Target, an AraC family transcriptional regulator from Pseudomonas (possibly one domain of it): MNSDHYAVLPNVACISAGPLRPWQERLAKQMLLDSLDTGISVSALAEACAMSRSYFTRKFKRSTGLAPQEWLRQQRIHKSKELLATSTMLLADIALECGFYDQPHFCRVFARAEGLTPLAWQQQLRVAA

Starting binder: SFRKRKEKILEEQMEAAFKELIAFIRRFLRFKRYPRPYRERRRSPNREFYYYVSPEERRYKAQKKEDIERMDDLEEQLERVEKKQ

This is the structural model for those sequences.
């Protein structure tokens, strides 16, 4: 019976798979939110938490259920919903304010996440009022 | 009650340390994005080429060391406060 496969794969990942400490999770989230429009490297997040990039990514995913870039994308969508609901900004301006490359990129990511285009989502909110 | 006051004091200490840590990291990240003139190549002792380190870069490196030491202190403080909660 060959056990080499088990020794290579699980030991380090299992030992290091715990969540971020509460202050680390808060710090990483705040750094991501501070950089919502520009983005931030996973290396910078990991350095702030005094750990390697891969170790940080695994712990962040354990703590939040999402990789750092996926979490950032979700926050960008959240902010865009707030702007759609509370402002008269053009979609192109909302896209740039939230850190999307342009309006088409914003619309694609939004539709993938929400199932509706930004305009359709905005109209659904107004009809419900 | 005394327990509520102790919990509030610890929460305020955690907030103050966290805000200070964020301020240091924000400054640290700005310096990482700053372009640096750098002309050093890998070299042997007998090469004449030397790189120049400007006074501003020297201050940045000295300040960076102090910022890192301060950040380590703040992280230890956060750990201690979280263990008490």
């Amino acid at each position: 019976m060959n056990s080499d496969h088990y020794a290579v794969l699980p030991n380090v990942a299992c030992i290091s798979a715990g969540p971020l400490r509460p202050w680390q999770e808060r710090l990483a989230k705040q750094m991501l939110l501070d950089s919502l429009d520009t983005g931030i490297s996973v290396s910078a997040l990991a350095e702030a938490c005094a750990m390697s990039r891969s170790y940080f990514t695994r712990k962040f995913k354990r703590s939040t259920g999402l990789a750092p870039q996926e979490w950032l994308r979700q926050q960008r969508i959240h902010k865009s919903k707030e702007l759609l609901a509370t402002s008269t900004m053009l979609l192109a301006d909302i896209a740039l304010e939230c850190g999307f490359y342009d309006q088409p990129h914003f619309c694609r990511v939004f539709a993938r996440a929400e199932g509706l285009t930004p305009l359709a989502w905005q109209q659904q909110l107004r009809v419900a009022a | 009650s005394f327990r509520k006051r102790k919990e509030k004091i610890l929460e305020e200490q955690m907030e103050a340390a966290f805000k200070e840590l964020i301020a240091f990291i924000r400054r640290f990240l700005r310096f990482k994005r700053y372009p640096r003139p750098y002309r050093e190549r890998r070299r042997s002792p007998n090469r004449e080429f030397y790189y120049y380190v400007s006074p501003e870069e020297r201050r940045y490196k000295a300040q960076k060391k102090e910022d890192i030491e301060r950040m380590d202190d703040l992280e230890e403080q956060l750990e201690r406060v979280e263990k008490k909660q």

Every structure and effect reported here came from computational prediction, and none was measured.

## Variant 1

The binder swaps p.Leu21Ile and p.Leu29Asn were predicted to be beneficial relative to the starting design. In helix 1, Leu21 had rested against target Trp23 and Leu27, whereas Ile21 kept only Leu27. Leu29 had grazed the target, and Asn29 made no lasting contact. The pose shifted: in helix 3, binder Ile68 and Met71 reached target Trp23 as Leu78 left it. This rearrangement may explain the gain, and both swaps entered the baseline, the best design so far.

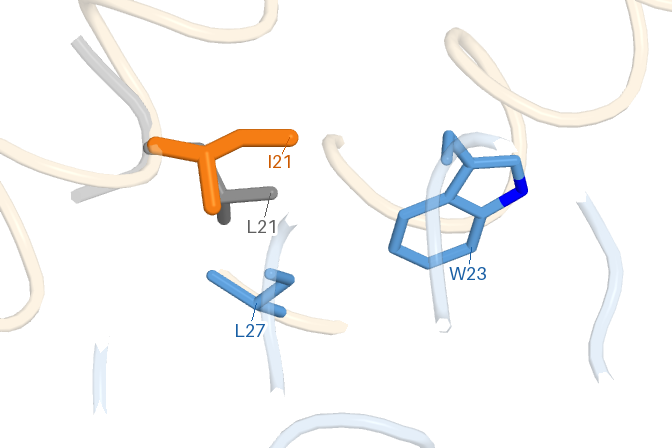
p.Leu21Ile near target Trp23 and Leu27, with the old side chain gray, the new one orange and target residues blue. The close-ups each come from a single predicted structure, whose polar contacts are dashed; only those that persist from model to model count as bonds in the text.

## Variant 2

After p.Ile68Leu and p.Met71Val, predicted affinity was far lower. Both original helix 3 residues had touched target Trp23, with Ile68 also reaching Cys49 and Ala50. The variant could not be placed reliably. Both replacements were hydrophobic, so shape may have mattered, but neither was tested alone. The baseline stayed.

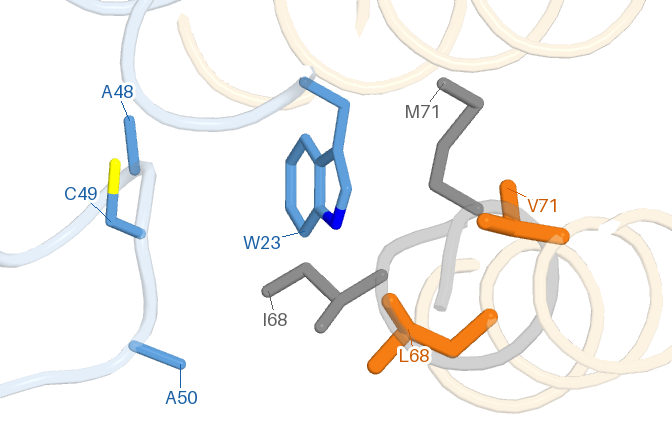
p.Ile68Leu and p.Met71Val laid onto the earlier pose, near target Trp23, Cys49 and Ala50.

## Variant 3

Together, p.Lys64Val and p.Glu76Asp were expected to improve binding greatly. In helix 3, Lys64 had lain against target Glu47 and Ala48, hydrogen bonding to the Glu47 backbone. Val64 touched only Ala48, a plausible partner for a compact nonpolar side chain. The shorter Asp76 preserved the salt bridge to target Arg21. The pose shifted again, and neither swap could be credited separately. Both were carried forward.

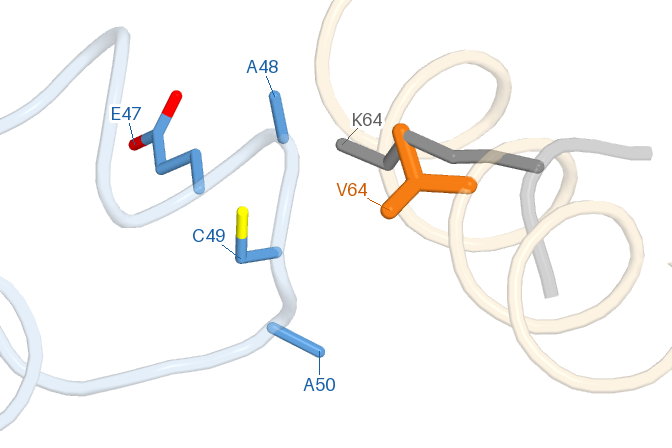
p.Lys64Val beside target Glu47, Ala48, Cys49 and Ala50.

## Variant 4

Introducing p.Arg33His and p.Glu75Leu gave much looser predicted binding, with no dependable pose. Binder Arg33, in a loop, had only brushed target Thr38. Glu75, in helix 3, had contacted target Arg21, Pro22 and Trp23, forming a salt bridge to Arg21 and a hydrogen bond to the Trp23 backbone. Leucine can supply neither bond, making it the likelier cause. Both swaps were dropped.

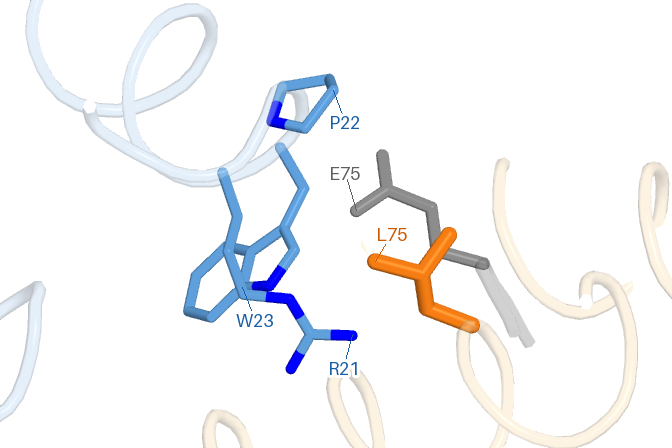
p.Glu75Leu beside target Arg21, Pro22 and Trp23.

## Variant 5

Swapping in p.Arg33Tyr left an about equally good binder in the prediction. The faint contact with target Thr38 disappeared, and binder Glu75 nestled less against target Arg21 while keeping its salt bridge. Arg33 thus seemed dispensable, which strengthened the suspicion of Leu75 in variant 4. The baseline was unchanged.

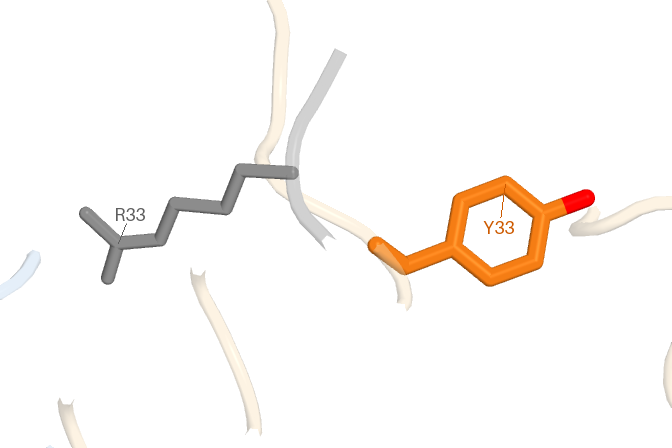
p.Arg33Tyr with the old binder laid onto the new pose, and no target residue close enough to draw.

## Variant 6

Relative to the baseline, p.Tyr38Trp with p.Glu75Asp was predicted to be highly detrimental. Binder loop position 38 had no stable target contact either way. Asp75 still paired with target Arg21 and touched Trp23, but lost Pro22 and the hydrogen bond to the Trp23 backbone. Binder Glu79 also lost its bridge to Arg21. Charge alone seemed insufficient at 75, perhaps because aspartate is one carbon shorter. Neither swap was kept.

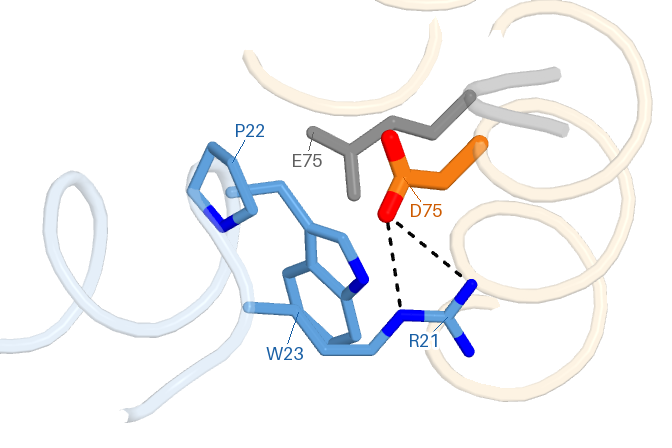
p.Glu75Asp next to target Arg21, Pro22 and Trp23.

## Variant 7

After p.Ile25Val and p.Ile68Phe, modelled affinity was lower. In helix 1, the smaller Val25 kept target Met31 but lost Leu27. Phe68 added target Ala48 to the old Trp23, Cys49 and Ala50 contacts, while binder Val64 lost Ala48 and Glu79 lost its bridge to target Arg21. The ring may have crowded its neighbors, or the thinner cover on Leu27 may have been costly. The baseline remained.

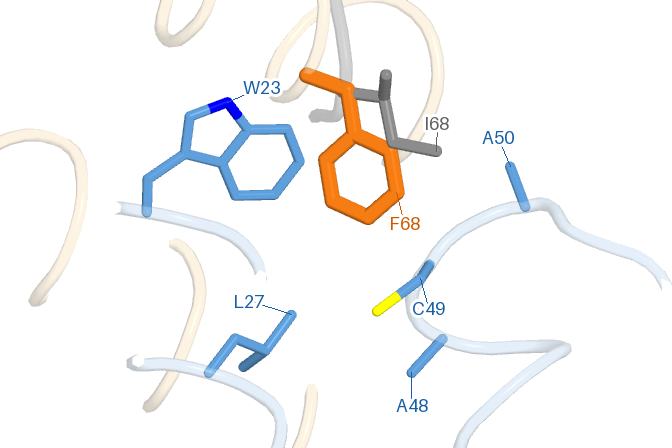
p.Ile68Phe among target Trp23, Leu27, Ala48, Cys49 and Ala50.

## Variant 8

On its own, p.Ile68Ala was expected to improve binding. Ala68 kept target Trp23 and gave up Cys49 and Ala50, while binder Glu75 eased away from target Arg21 without breaking their salt bridge. The lost contacts did not explain the gain. A small side chain may have let helix 3 settle more comfortably, consistent with the poorer variants containing Leu68 or Phe68. This became the baseline.

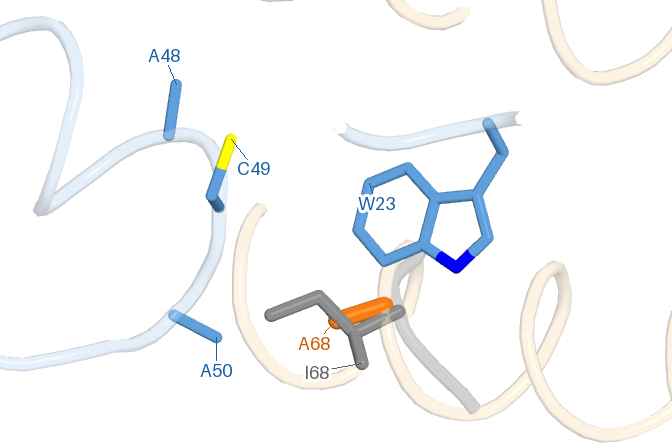
p.Ile68Ala facing target Trp23, Ala48, Cys49 and Ala50.

## Variant 9

With p.Ile21Glu and p.Arg26Tyr introduced, predicted binding was far looser, and the pose was uncertain. In helix 1, Ile21 had leaned on target Leu27, and binder Arg26 had paired with target Asp34. The swaps put a charge at a hydrophobic contact and removed a salt bridge partner, either of which could have been responsible. Both were discarded.

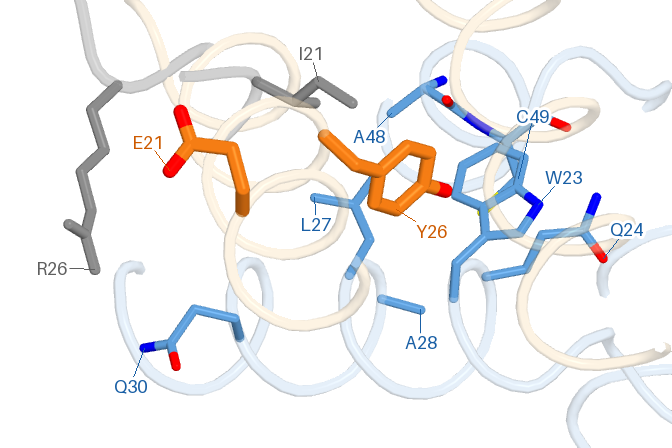
p.Ile21Glu and p.Arg26Tyr laid onto the earlier pose, near target Trp23, Leu27 and Gln30.

## Variant 10

Swapping in p.Lys32Leu and p.Asp72Asn left a binder of about equal predicted strength. Loop residue Lys32 had been free of stable contacts in the baseline, whereas Leu32 reached target Ala44. In helix 3, Asn72 replaced the salt bridge to target Arg21 with a hydrogen bond and kept the one to Trp23. A neutral polar group appeared adequate there, though Leu32 might have offset a loss. The baseline stayed.

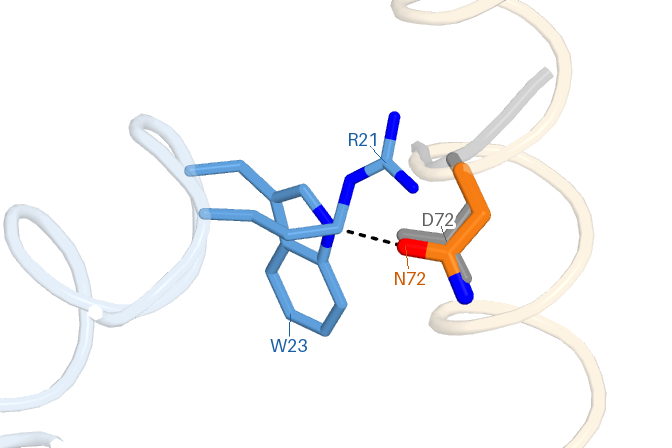
p.Asp72Asn beside target Arg21 and Trp23.

## Variant 11

The pair p.Ile22Leu and p.Arg58Glu was predicted to be roughly neutral relative to the baseline. In helix 1, Leu22 met target Gln30 as Ile22 had, although binder Ile21 lost target Leu27. Position 58, in helix 3, had no persistent target contact before or after, which probably explained why charge reversal was tolerated. Neither swap was adopted.

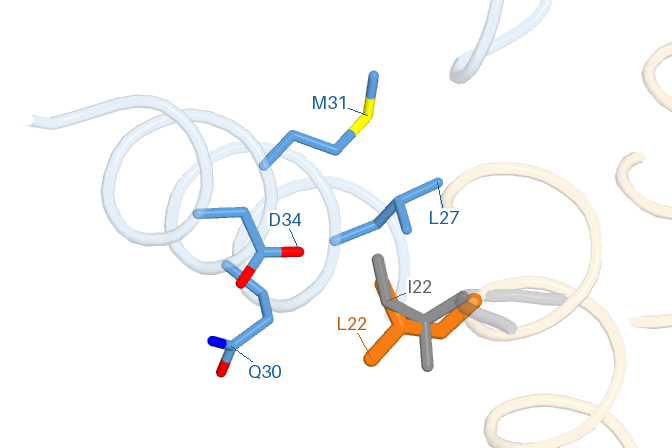
p.Ile22Leu near target Leu27, Gln30, Met31 and Asp34.

## Variant 12

After p.Lys61Arg and p.Asp72Tyr, computed affinity was lower. In helix 3, Arg61 preserved the salt bridge to target Glu47. Tyr72 still touched target Arg21 and Trp23, but traded its polar bonds to them for a hydrogen bond to Gln24. Binder Glu75 lost target Pro22 and the Trp23 backbone bond, and binder Tyr60 lost target Glu47. The bulky ring may have disturbed the network around Glu75. The baseline was retained.

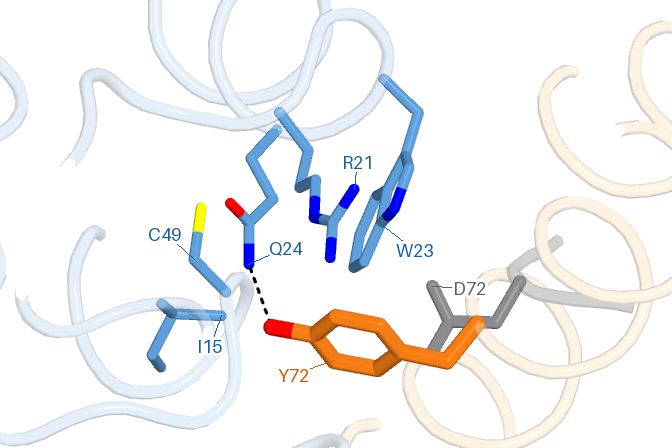
p.Asp72Tyr near target Arg21, Trp23 and Gln24.

## Variant 13

Together, p.Phe28Met and p.Glu48Ala were expected to leave binding about as it was. These binder positions, in helices 1 and 2, made no lasting target contact in either form. Elsewhere, binder Arg30 gained a salt bridge to target Glu47, and binder Phe31 reached target Met31 and Asp34, without evident benefit. The swaps were not carried forward.

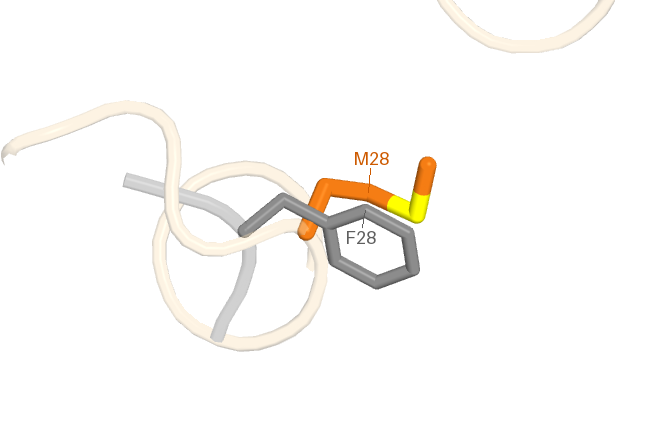
p.Phe28Met, with no target residue near enough to draw.

## Variant 14

Introducing p.Glu57His and p.Asp72Asn gave essentially steady predicted binding. In helix 3, the previously unengaged position 57 now hydrogen bonded to target Glu47, while binder Lys61 lost its bridge to that residue, possibly an even trade. Asn72 again hydrogen bonded to target Arg21 and Trp23, suggesting that its charge was optional. Binder Ile22 replaced Ile21 against target Leu27. The baseline stayed.

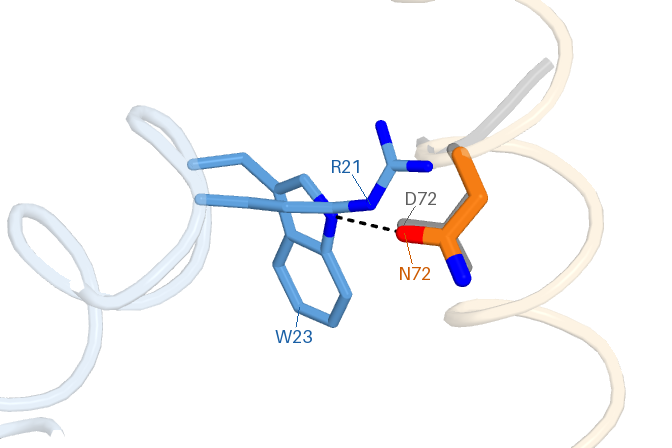
p.Asp72Asn alongside target Arg21 and Trp23.

## Variant 15

Swapping in p.Phe18Trp and p.Tyr60Phe left a weaker predicted binder. In helix 1, Trp18 kept target Arg26 and Leu27 and added Gln30. In helix 3, Phe60 still lay against target Glu47. Binder Ile25 lost target Leu27, while Ile22 gained it and Val64 reached target Ala50. The larger ring or the missing hydroxyl might have been unfavorable, but the contacts gave no clear explanation. Both swaps were set aside.

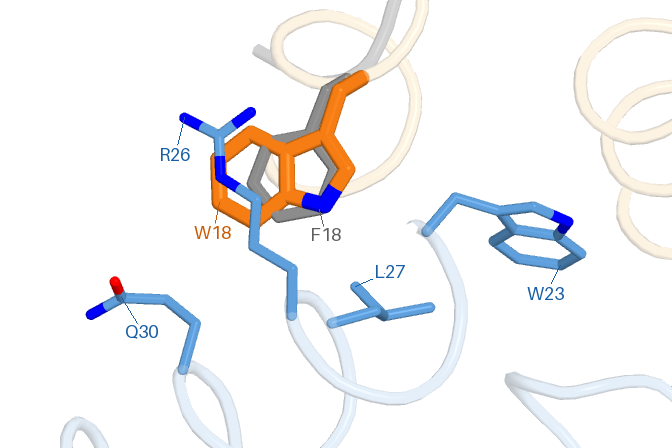
p.Phe18Trp near target Trp23, Arg26, Leu27 and Gln30.

## Variant 16

Relative to the baseline, p.Ile21Pro with p.Glu75Ser was predicted to be severely detrimental, and no reliable placement emerged. Proline could have distorted helix 1 where Ile21 had met target Leu27. Serine lacked the charge and length with which Glu75 had engaged target Arg21 and the Trp23 backbone. Either might have sufficed, and neither was kept.

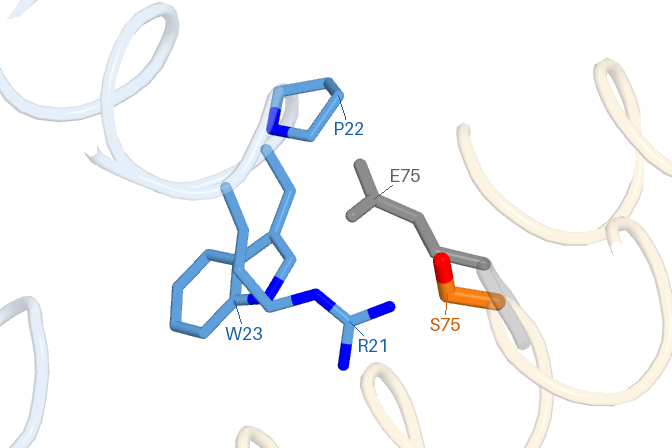
p.Glu75Ser laid onto the earlier pose, beside target Arg21, Pro22 and Trp23.

## Variant 17

After p.Asp72Glu and p.Glu75Phe, predicted affinity was much lower. Glu72 reproduced the contacts of Asp72 with target Arg21 and Trp23. Phe75 rested against target Arg21 and Pro22 but lost the salt bridge and all contact with Trp23, and binder Tyr60 lost target Glu47. The missing glutamate at 75 was again the likelier cause. The baseline stayed.

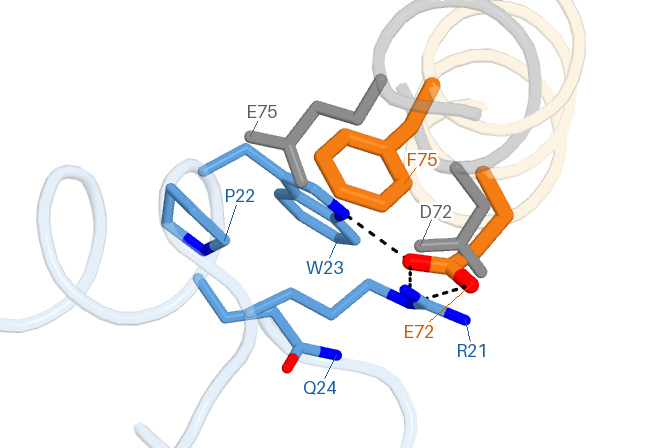
p.Asp72Glu and p.Glu75Phe around target Arg21, Pro22, Trp23 and Gln24.

## Final design

The best design was variant 8, carrying p.Leu21Ile, p.Leu29Asn, p.Lys64Val, p.Ile68Ala and p.Glu76Asp. It had a confidently modelled interface and was predicted to bind far better than the start.

Final binder: SFRKRKEKILEEQMEAAFKEIIAFIRRFNRFKRYPRPYRERRRSPNREFYYYVSPEERRYKAQVKEDAERMDDLEDQLERVEKKQ

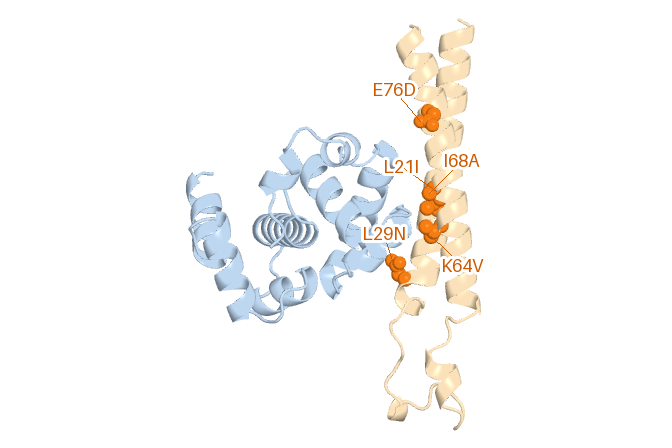
The final complex, with the target pale blue, the binder pale orange and side chains that differ from the start as orange spheres.

## What the target wanted

The predictions favored an acidic cluster on helix 3, with binder Asp72, Glu75, Asp76 and Glu79 around target Arg21. Glu75, which also bonded to the target Trp23 backbone, looked least replaceable: every variant that changed it fared far worse, though each carried a second swap. Position 72 accepted the short, polar Asp or Asn.

Along the same helix, the favored side chains were nonpolar, with binder Ala68 and Met71 against target Trp23 and Val64 against target Ala48. Shrinking position 68 was the only gain traced to a single swap. Binder Tyr60 and Lys61 engaged target Glu47.

On helix 1, the favored design covered target Leu27 and Met31 with hydrophobic Phe18, Ile21 and Ile25, and met target Gln30 with Ile22, where Leu also served. Salt bridges ran from binder Glu15 to target Arg26 and from binder Arg26 to target Asp34.

With the caution that these swaps came in pairs, the predictions argued against replacing binder Glu75, placing larger rings at 18, 68 or 72, or putting a charge or proline at 21. Extra contacts alone did not reliably improve predicted binding.